Stepwise redesign of a 67-residue minibinder against an Adh_short domain-containing protein

The target is an Adh_short domain-containing protein from rosids, possibly one domain of a longer chain: MADDPCTSKVNNAAIIGMILNSEAILKAVELAGDWPKDGPNVNWDEIHTQTIELAEQCLEINFYGAKRMIEAFLPLLQLSDSPTIVNVSSSFGLLQIIPSEKIRGELDDVESLTEERMDELLNEFLKDFKDGLLETKGWPTHLSAYTVSKAFLNAYTRILAKKYPNFVINCCCPGFAKTDINSNSGIITVKKAAQTPVMLALLPNGGPSGCFFRNENKSSF
The starting binder: REKPRIYVYRPGSAPPEPGEPIELDEAPEDAQFALLVYDADDRLTALIPTSDFKLLREIYDLLEEES

In silico complex, binder last:
């Protein structure tokens, strides 16, 4: 069991694509009453550190990992009459957080978007990250890989729902819960955060599909 | 409805094959997870992939309470 605080921070850093400064994030959340909103008074360099290695791991875990699990279990899900998939995403994956209108438009165009195109866009993101061109190319510059991984998971949810109309396939933001991943900086309990995924997993046949949820309610992408 | 089950996938490993889930207490901290929900006929009815183990454990507990 890895009880070493340093080891735990590295694993959590891979999941979120950044190293959080625990003191800085806790202070920022205390001041704001929630995750700090972007603005001139937020010092992101003090709050987090992002690296290409962590960005790669974040995409692998949050997007490709979820995708591979779905692919592996599809044959078993197809044996059920109306199987459900619930992708745990984030409001940090909302389309409005991605500055590029072109990238937002591609992700929002469910009819045209393909998994191959998503791979191409994610490779472009990693190249632009590596080259220091995130801002210039219209990618998020803070929580960069995390935002991208969750925005792509949201888009993938919509593609799958269209591809499998007999499935009930949704994604959600569980809320800013106190977890090890965010250095316990969340403002709600994990029990509260679990309510939306549970509700979605138990949706009856013919429930909403291809949707994003938060606080147990349908919300915009 | 049956108790939920947990499947563990480690990043960078070969794609998992469908199989027996592991028990909640054995899930490694650095792995990816999925909750599997089965009906009374042992058919897989829901899949919840997540990398957040604390959240996954709480979802498991809530689903178990309803089973």
């Amino acid at each position: 069991m890895a009880d070493d605080p340093c080891t735990s921070k590295v694993n959590n850093a891979a999941i979120i694509g950044m190293i959080l400064n625990s003191e800085a994030i806790l202070k920022a959340v205390e001041l704001a009453g929630d995750w700090p909103k972007d603005g001139p008074n937020v010092n992101w360099d003090e709050i987090h550190t992002q690296t290409i290695e962590l960005a790669e791991q974040c995409l692998e875990i949050n997007f490709y990992g979820a995708k591979r699990m779905i692919e592996a279990f599809l044959p078993l899900l197809q044996l059920s009459d109306s199987p459900t998939i619930v992708n745990v995403s984030s409001s940090f994956g909302l389309l409005q957080i991605i500055p590029s209108e072109k990238i937002r438009g591609e992700l929002d165009d469910v009819e045209s978007l393909t998994e191959e195109r998503m791979d191409e866009l994610l490779n472009e993101f990693l190249k632009d990250f590596k080259d220091g061109l995130l801002e210039t190319k219209g990618w998020p510059t803070h929580l960069s890989a995390y935002t991208v991984s969750k925005a792509f998971l949201n888009a993938y949810t919509r593609i799958l729902a269209k591809k499998y109309p007999n499935f009930v396939i949704n994604c959600c933001c569980p809320g800013f819960a106190k977890t090890d991943i965010n250095s316990n900086s969340g403002i709600i309990t994990v029990k509260k955060a679990a309510q939306t995924p549970v509700m979605l997993a138990l949706l009856p046949n013919g429930g909403p599909s291809g949707c994003f949820f938060r606080n147990e309610n349908k919300s915009s992408f | 409805r049956e108790k939920p089950r947990i499947y563990v996938y480690r990043p960078g490993s070969a794609p998992p094959e469908p199989g027996e889930p592991i028990e909640l207490d054995e899930a490694p901290e650095d792995a990816q997870f999925a909750l599997l929900v089965y009906d009374a006929d042992d058919r897989l009815t829901a899949l919840i992939p997540t990398s957040d183990f604390k959240l996954l454990r709480e979802i498991y507990d809530l689903l178990e309470e309803e089973s």

All structures and binding outcomes described here are computed from predicted interfaces, and none has been measured in the laboratory.

1. Problem: Tyr9 of the binder sits on its first strand, where its ring rests against Met69 on a target helix. Is complex formation with the target favoured or disfavoured by arginine in place of Tyr9? Solution: Neither; formation is predicted to be unaffected, and the starting design remains the working design. Arg9 still touches Met69, and its side chain adds a hydrogen bond to the backbone of the target's Arg68. Elsewhere, binder Ser51 loses its hydrogen bond to Asn62. The new polar contact may simply be offset by that loss and by placing a positive charge near Arg68.

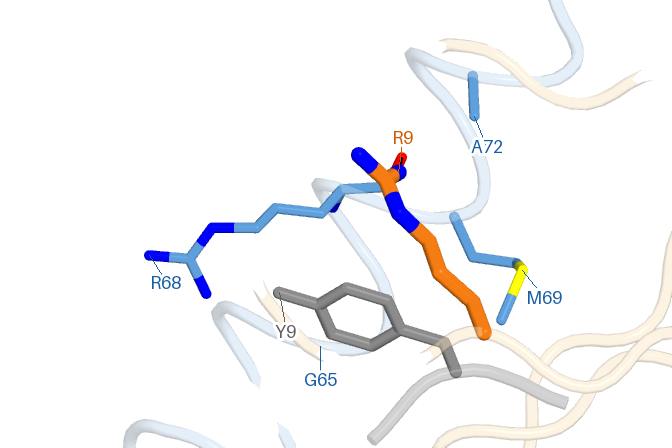
Arginine in place of Tyr9, with the old side chain in gray, the new one in orange and target residues Gly65, Arg68, Met69 and Ala72 in blue. Each close-up shows one of several predicted models, with close polar atoms joined by dashes; a bond that most other predictions lack is treated as absent in the text.

2. Problem: Arg1 is the first residue of the binder, in a loop, and has no lasting contact with the target. Characterise the binding outcome of proline in place of Arg1. Solution: Unchanged binding is predicted, so the working design stays as it is. Pro1 has no lasting contact either. The substitution removes a positive charge and a long, flexible side chain, but neither was engaged with the target, which probably explains why so little changes.

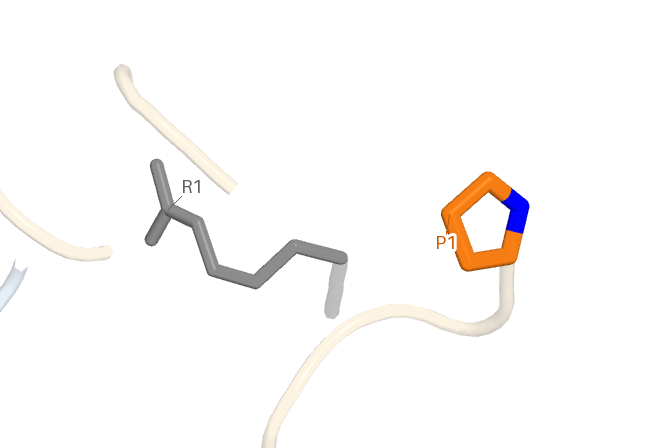
Proline in place of Arg1, with the old binder laid onto the new pose and no target residue close enough to be drawn.

3. Problem: This step returns to Tyr9 and its contact with Met69, this time with a smaller, purely hydrophobic side chain. When comparing with the working design, does the version with leucine in place of Tyr9 have improved binding to the target? Solution: No, predicted binding is on a par, and Tyr9 is kept. Leu9 touches Met69 just as the tyrosine did. In this design the tyrosine has only that hydrophobic contact, which leucine can also supply, so the ring and its hydroxyl seem to add little here.

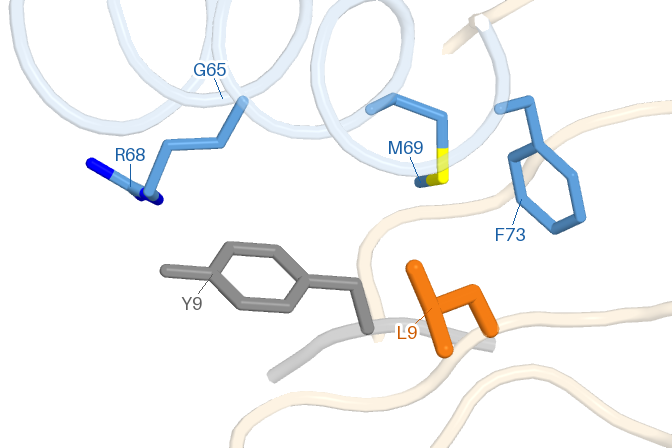
Leucine in place of Tyr9, shown with target residues Gly65, Arg68, Met69 and Phe73.

4. Problem: Ile48 lies on the binder's third strand, the one that pairs with a target strand, and its side chain meets Val86. Is complex formation favoured or disfavoured by lysine in place of Ile48? Solution: Strongly disfavoured, according to the prediction, and Ile48 stays. The binder shifts in its modelled pose. Lys48 reaches the backbone of Ile61 with a side-chain hydrogen bond and touches Asn62 and Ala66, but binder Thr45 loses its backbone hydrogen bond to Thr84, and Leu47 loses contact with Ile70 and Leu77. A likely reason is that a charged side chain is poorly suited to a place beside Val86.

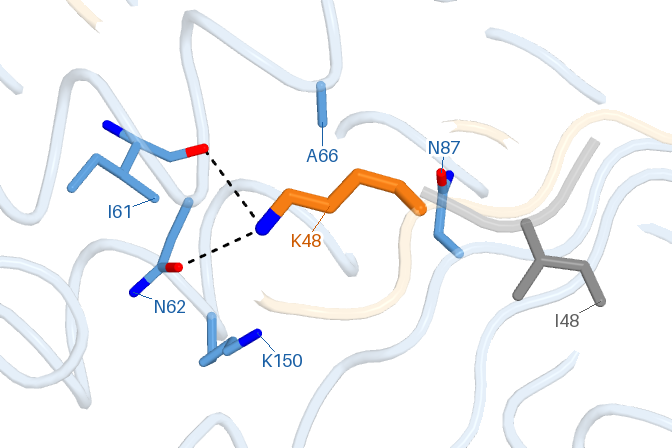
Lysine in place of Ile48, with the old binder laid onto the new pose, near target residues Ile61, Asn62, Ala66, Asn87 and Lys150.

5. Problem: Lys54 is at the start of the binder's helix and forms a salt bridge with Asp180, in a target loop. Characterise the binding outcome of phenylalanine in place of Lys54. Solution: Unchanged binding is expected, and the working design keeps its lysine. Phe54 cannot form the salt bridge and makes only marginal contact with Asp180 and Val190. The charge pair therefore seems to contribute little overall, perhaps because its attraction is offset by the cost of drawing both charges out of water.

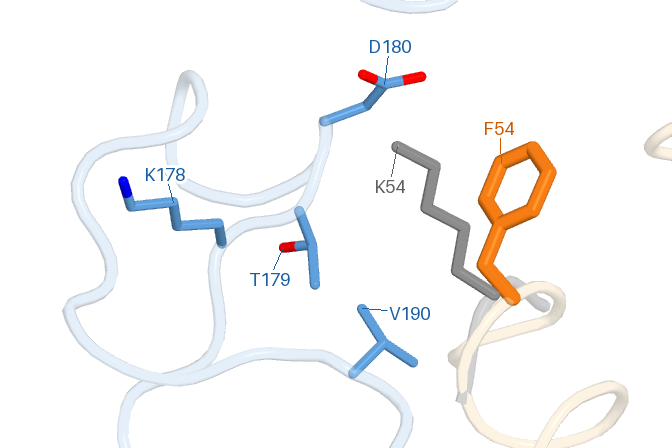
Phenylalanine in place of Lys54, shown with target residues Lys178, Thr179, Asp180 and Val190.

6. Problem: Tyr7 is on the binder's first strand, two residues before Tyr9, and has no lasting contact with the target. When comparing with the working design, does the version with histidine in place of Tyr7 have improved binding? Solution: Yes, binding is predicted to improve, and His7 is carried forward into the new working design. The histidine now rests against Phe73, which may suit it because both side chains are aromatic. Nearby, Tyr9 gains a hydrogen bond to Glu60 and touches Gly65, while Pro11 also meets Glu60. In exchange, Gln32 loses contact with Ile61 and Pro49 with Met69.

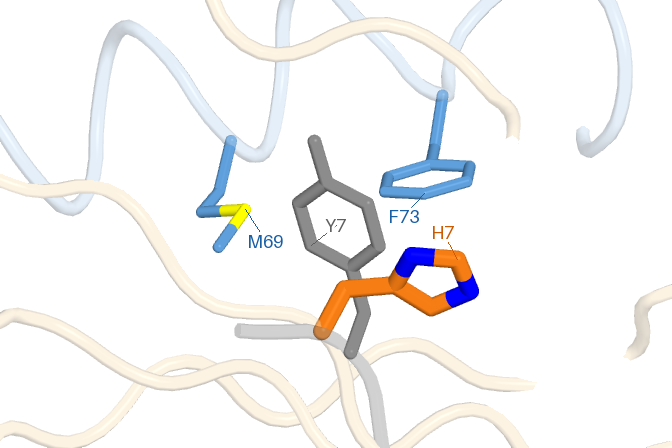
Histidine in place of Tyr7, shown with target residues Met69 and Phe73.

7. Problem: Leu36, on the binder's second strand, presses against Phe73 of the target. Is complex formation favoured or disfavoured by tyrosine in place of Leu36? Solution: Disfavoured, by prediction, so Leu36 remains. Tyr36 still touches Phe73, but Tyr9 loses its hydrogen bond to Glu60 and its contact with Gly65, and Pro11 also leaves Glu60. The direct contact survives, so the penalty may come from the tyrosine's extra size disturbing its surroundings.

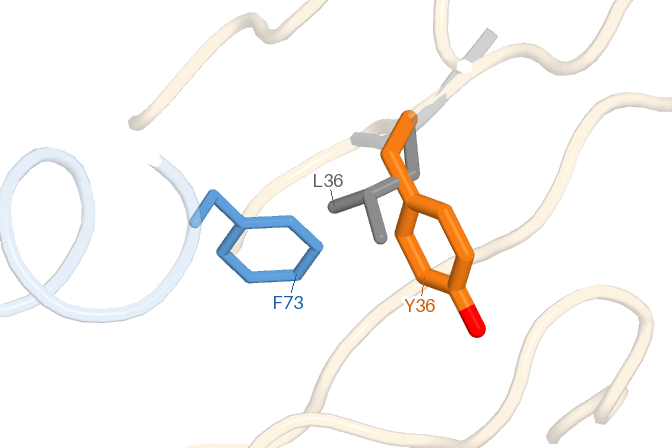
Tyrosine in place of Leu36, shown with target residue Phe73.

8. Problem: In the working design, Arg1 makes only a marginal contact with Leu202, near the end of the target sequence. Characterise the binding outcome of valine in place of Arg1. Solution: Impaired binding is predicted, and Arg1 is retained. Val1 has no lasting contact with the target. The visible changes lie elsewhere: His7 loses Phe73, Tyr9 loses its hydrogen bond to Glu60 and its contact with Gly65, and Tyr9 and Pro11 settle against Phe73 and Met69 instead. The contacts do not show how a change at the chain's start would cause this.

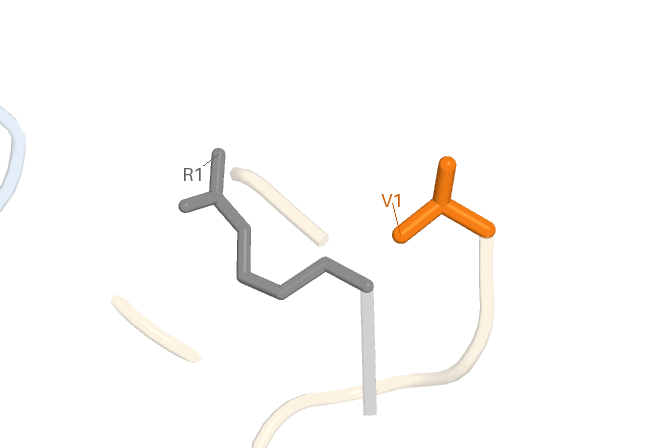
Valine in place of Arg1, with the old binder laid onto the new pose and no target residue close enough to be drawn.

9. Problem: Leu62 lies towards the end of the binder's helix, against Ala194 and Val198 on a target helix. When comparing with the working design, does the version with asparagine in place of Leu62 have improved binding? Solution: No, binding is predicted to be on a par, and Leu62 stays. Asn62 of the binder keeps Val198 but gives up Ala194, and its neighbour Leu63 also loses Val198. A polar residue would be expected to cost something here, and the contacts do not explain why it appears not to.

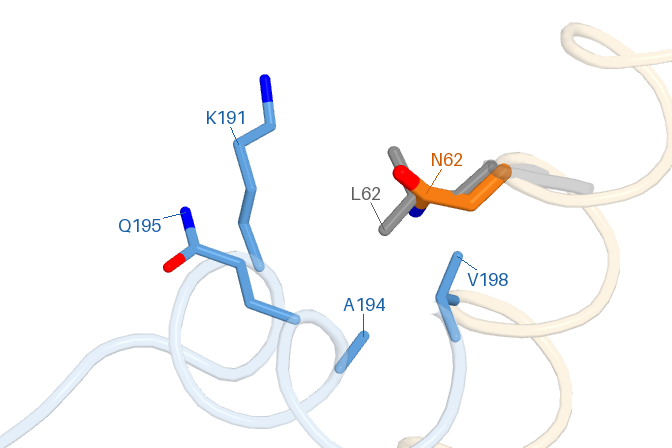
Asparagine in place of Leu62, shown with target residues Lys191, Ala194, Gln195 and Val198.

10. Problem: Leu47, on the binder's third strand, fits among Ile70, Phe73 and Leu77, while its backbone hydrogen-bonds with Thr84 and Val86. Is complex formation favoured or disfavoured by tyrosine in place of Leu47? Solution: Strongly disfavoured, in the prediction, and Leu47 is kept. Tyr47 retains all those contacts and both backbone partners, and also reaches Met69 and Ile85. Yet Tyr9 loses its hydrogen bond to Glu60 and its contact with Arg68. More contact is not a better fit here, and the larger ring probably crowds a space that suits leucine.

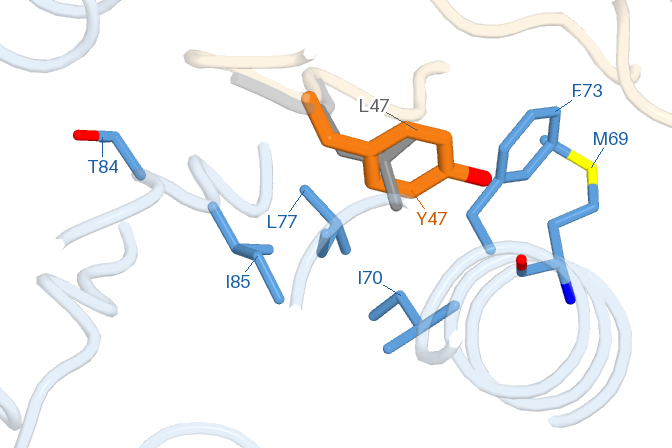
Tyrosine in place of Leu47, shown with target residues Met69, Ile70, Phe73, Leu77, Thr84 and Ile85.

11. Problem: The same Leu47, with the same hydrophobic neighbours and backbone pairing, is now exchanged for the largest natural side chain. Characterise the binding outcome of tryptophan in place of Leu47. Solution: Severely impaired binding is predicted, and the working design is unchanged. Trp47 also keeps the original contacts and the strand pairing while adding Met69 and Ile85, and Tyr9 again loses Glu60, along with Gly65 and Arg68. Tryptophan lacks tyrosine's hydroxyl, so sheer size is the more likely common cause.

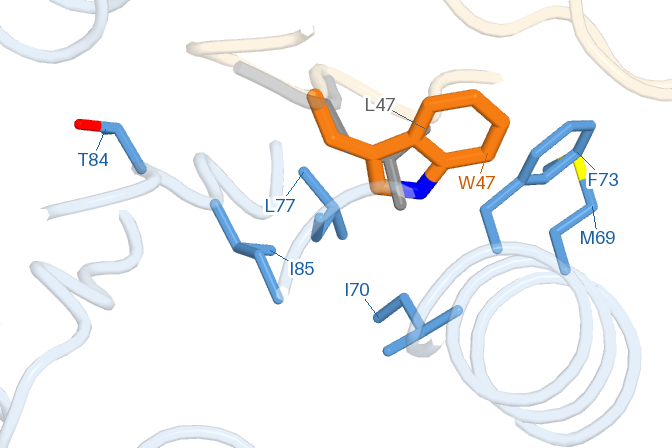
Tryptophan in place of Leu47, shown with target residues Met69, Ile70, Phe73, Leu77, Thr84 and Ile85.

12. Problem: Leu55, near the start of the binder's helix, nestles against Pro174, Ala193 and Ala194. When comparing with the working design, does the version with asparagine in place of Leu55 have improved binding? Solution: No, binding is predicted to decline, so Leu55 remains. Asn55 has only slight contact with Val190 and Ala193. At the far side of the interface, His7 also loses Phe73 and Tyr9 loses Glu60 and Gly65. The simplest reading is that a polar side chain is a poor replacement for leucine in this hydrophobic patch.

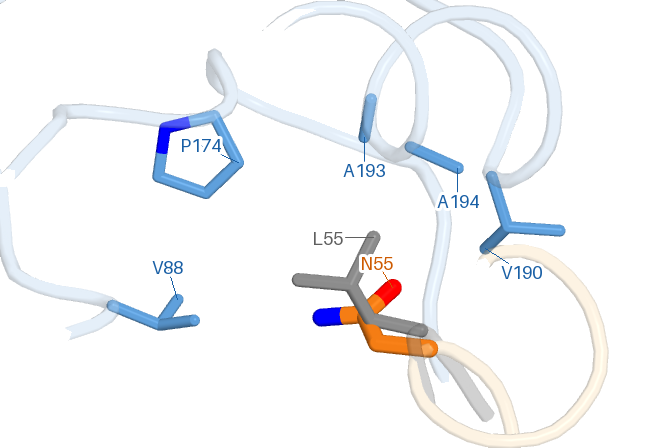
Asparagine in place of Leu55, shown with target residues Val88, Pro174, Val190, Ala193 and Ala194.

13. Problem: Asp30 is in a binder loop, close to Ala14 on a target helix. Is complex formation favoured or disfavoured by leucine in place of Asp30? Solution: Disfavoured, the prediction suggests, and Asp30 stays. Leu30 turns to Asn11 and Ile61 and gives up Ala14, while binder Asp52 loses its contact with Thr179. Leucine can do little for the polar side chain of Asn11, which may be part of the reason, though its contact with Ile61 looks reasonable.

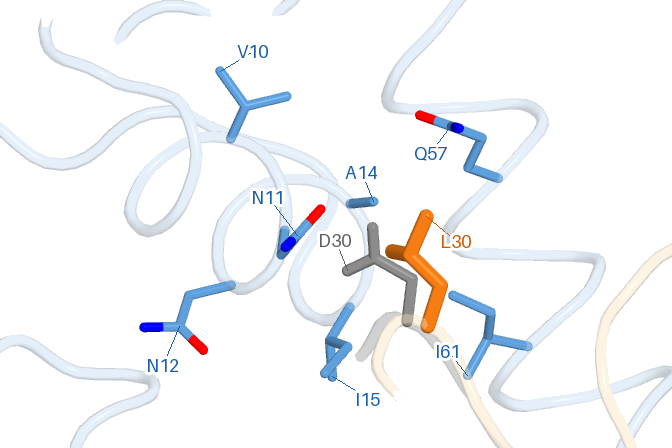
Leucine in place of Asp30, shown with target residues Val10, Asn11, Asn12, Ala14, Ile15, Gln57 and Ile61.

14. Problem: Pro49 is on the binder's third strand, where it touches Ala66 and Ile70 but makes no backbone hydrogen bond to the target. Characterise the binding outcome of valine in place of Pro49. Solution: Improved binding is predicted, and Val49 joins His7 in the new working design. Val49 keeps Ala66, gives up Ile70, and forms backbone hydrogen bonds with Val86 and Val88 on the target strand. Valine's backbone is better able than proline's to pair with a neighbouring strand, which probably accounts for the gain. Asp52 also gains a hydrogen bond to Thr179, and Leu55 reaches Val88.

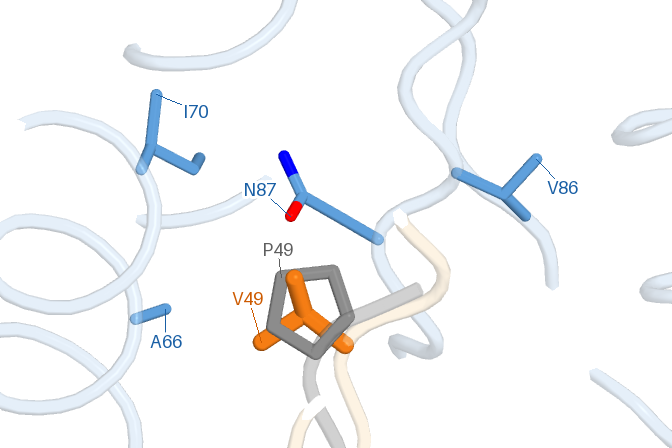
Valine in place of Pro49, shown with target residues Ala66, Ile70, Val86 and Asn87.

15. Problem: Lys54 still holds its salt bridge with Asp180 and now also touches Val190. When comparing with the working design, does the version with glutamate in place of Lys54 have improved binding? Solution: No, binding is predicted to be on a par, and Lys54 is retained. Glu54 has the same charge as Asp180, so the salt bridge is gone, and only a slight contact with Val190 remains. Asp52 also loses Thr179. As with phenylalanine, losing the charge pair carries no clear penalty, so it seems to be worth little overall.

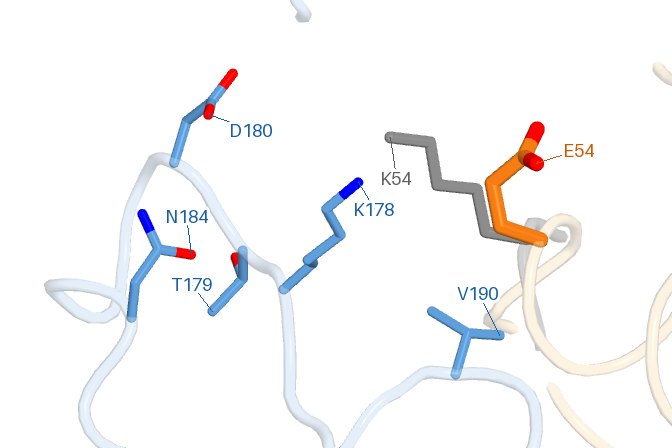
Glutamate in place of Lys54, shown with target residues Lys178, Thr179, Asp180, Asn184 and Val190.

The best design overall is the one reached at step 14. It differs from the start by histidine in place of Tyr7 and valine in place of Pro49, and it is predicted to bind far better than the start, through a confidently modelled interface: REKPRIHVYRPGSAPPEPGEPIELDEAPEDAQFALLVYDADDRLTALIVTSDFKLLREIYDLLEEES

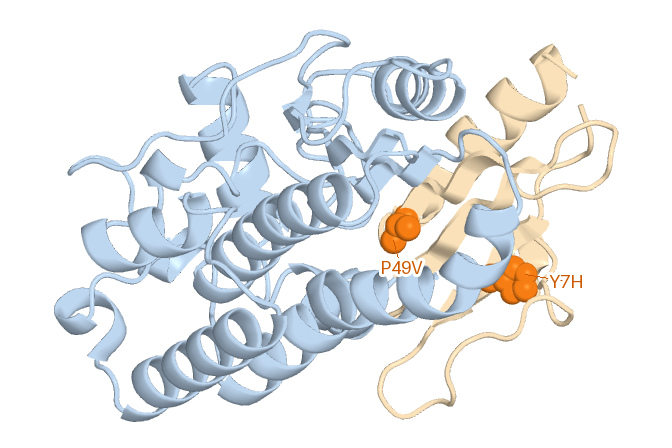
The whole final complex, with the target in pale blue, the binder in pale orange, and the side chains of His7 and Val49 as orange spheres.

What this target wants from a binder, as far as the predictions show, is a well-paired strand flanked by hydrophobic side chains of the right size. The binder's third strand is central. Its backbone pairs with Thr84, Val86 and Val88, and the predictions favour a residue at position 49 that can join in, as valine does and proline does not. Position 47 favours leucine among Ile70, Phe73 and Leu77, and both larger aromatics tried there are heavily penalised. Position 48 favours a hydrophobic side chain such as isoleucine beside Val86, and lysine is to be avoided.

Around Phe73, histidine at position 7 and leucine at position 36 are favoured, with tyrosine the weaker choice at both. On the binder's helix, position 55 favours leucine against Pro174 and the neighbouring alanines, whereas position 62 tolerates asparagine. In the loop at position 30, aspartate is preferred to leucine.

Other positions are more forgiving or less clear. Position 54 accepts lysine, phenylalanine or glutamate, so the salt bridge to Asp180 looks optional. Position 9 accepted arginine and leucine, but only before His7 was present and Tyr9 had its hydrogen bond to Glu60, so its present needs are untested. At position 1, proline was neutral in the starting design and valine harmful in a later one, and the contacts do not say why.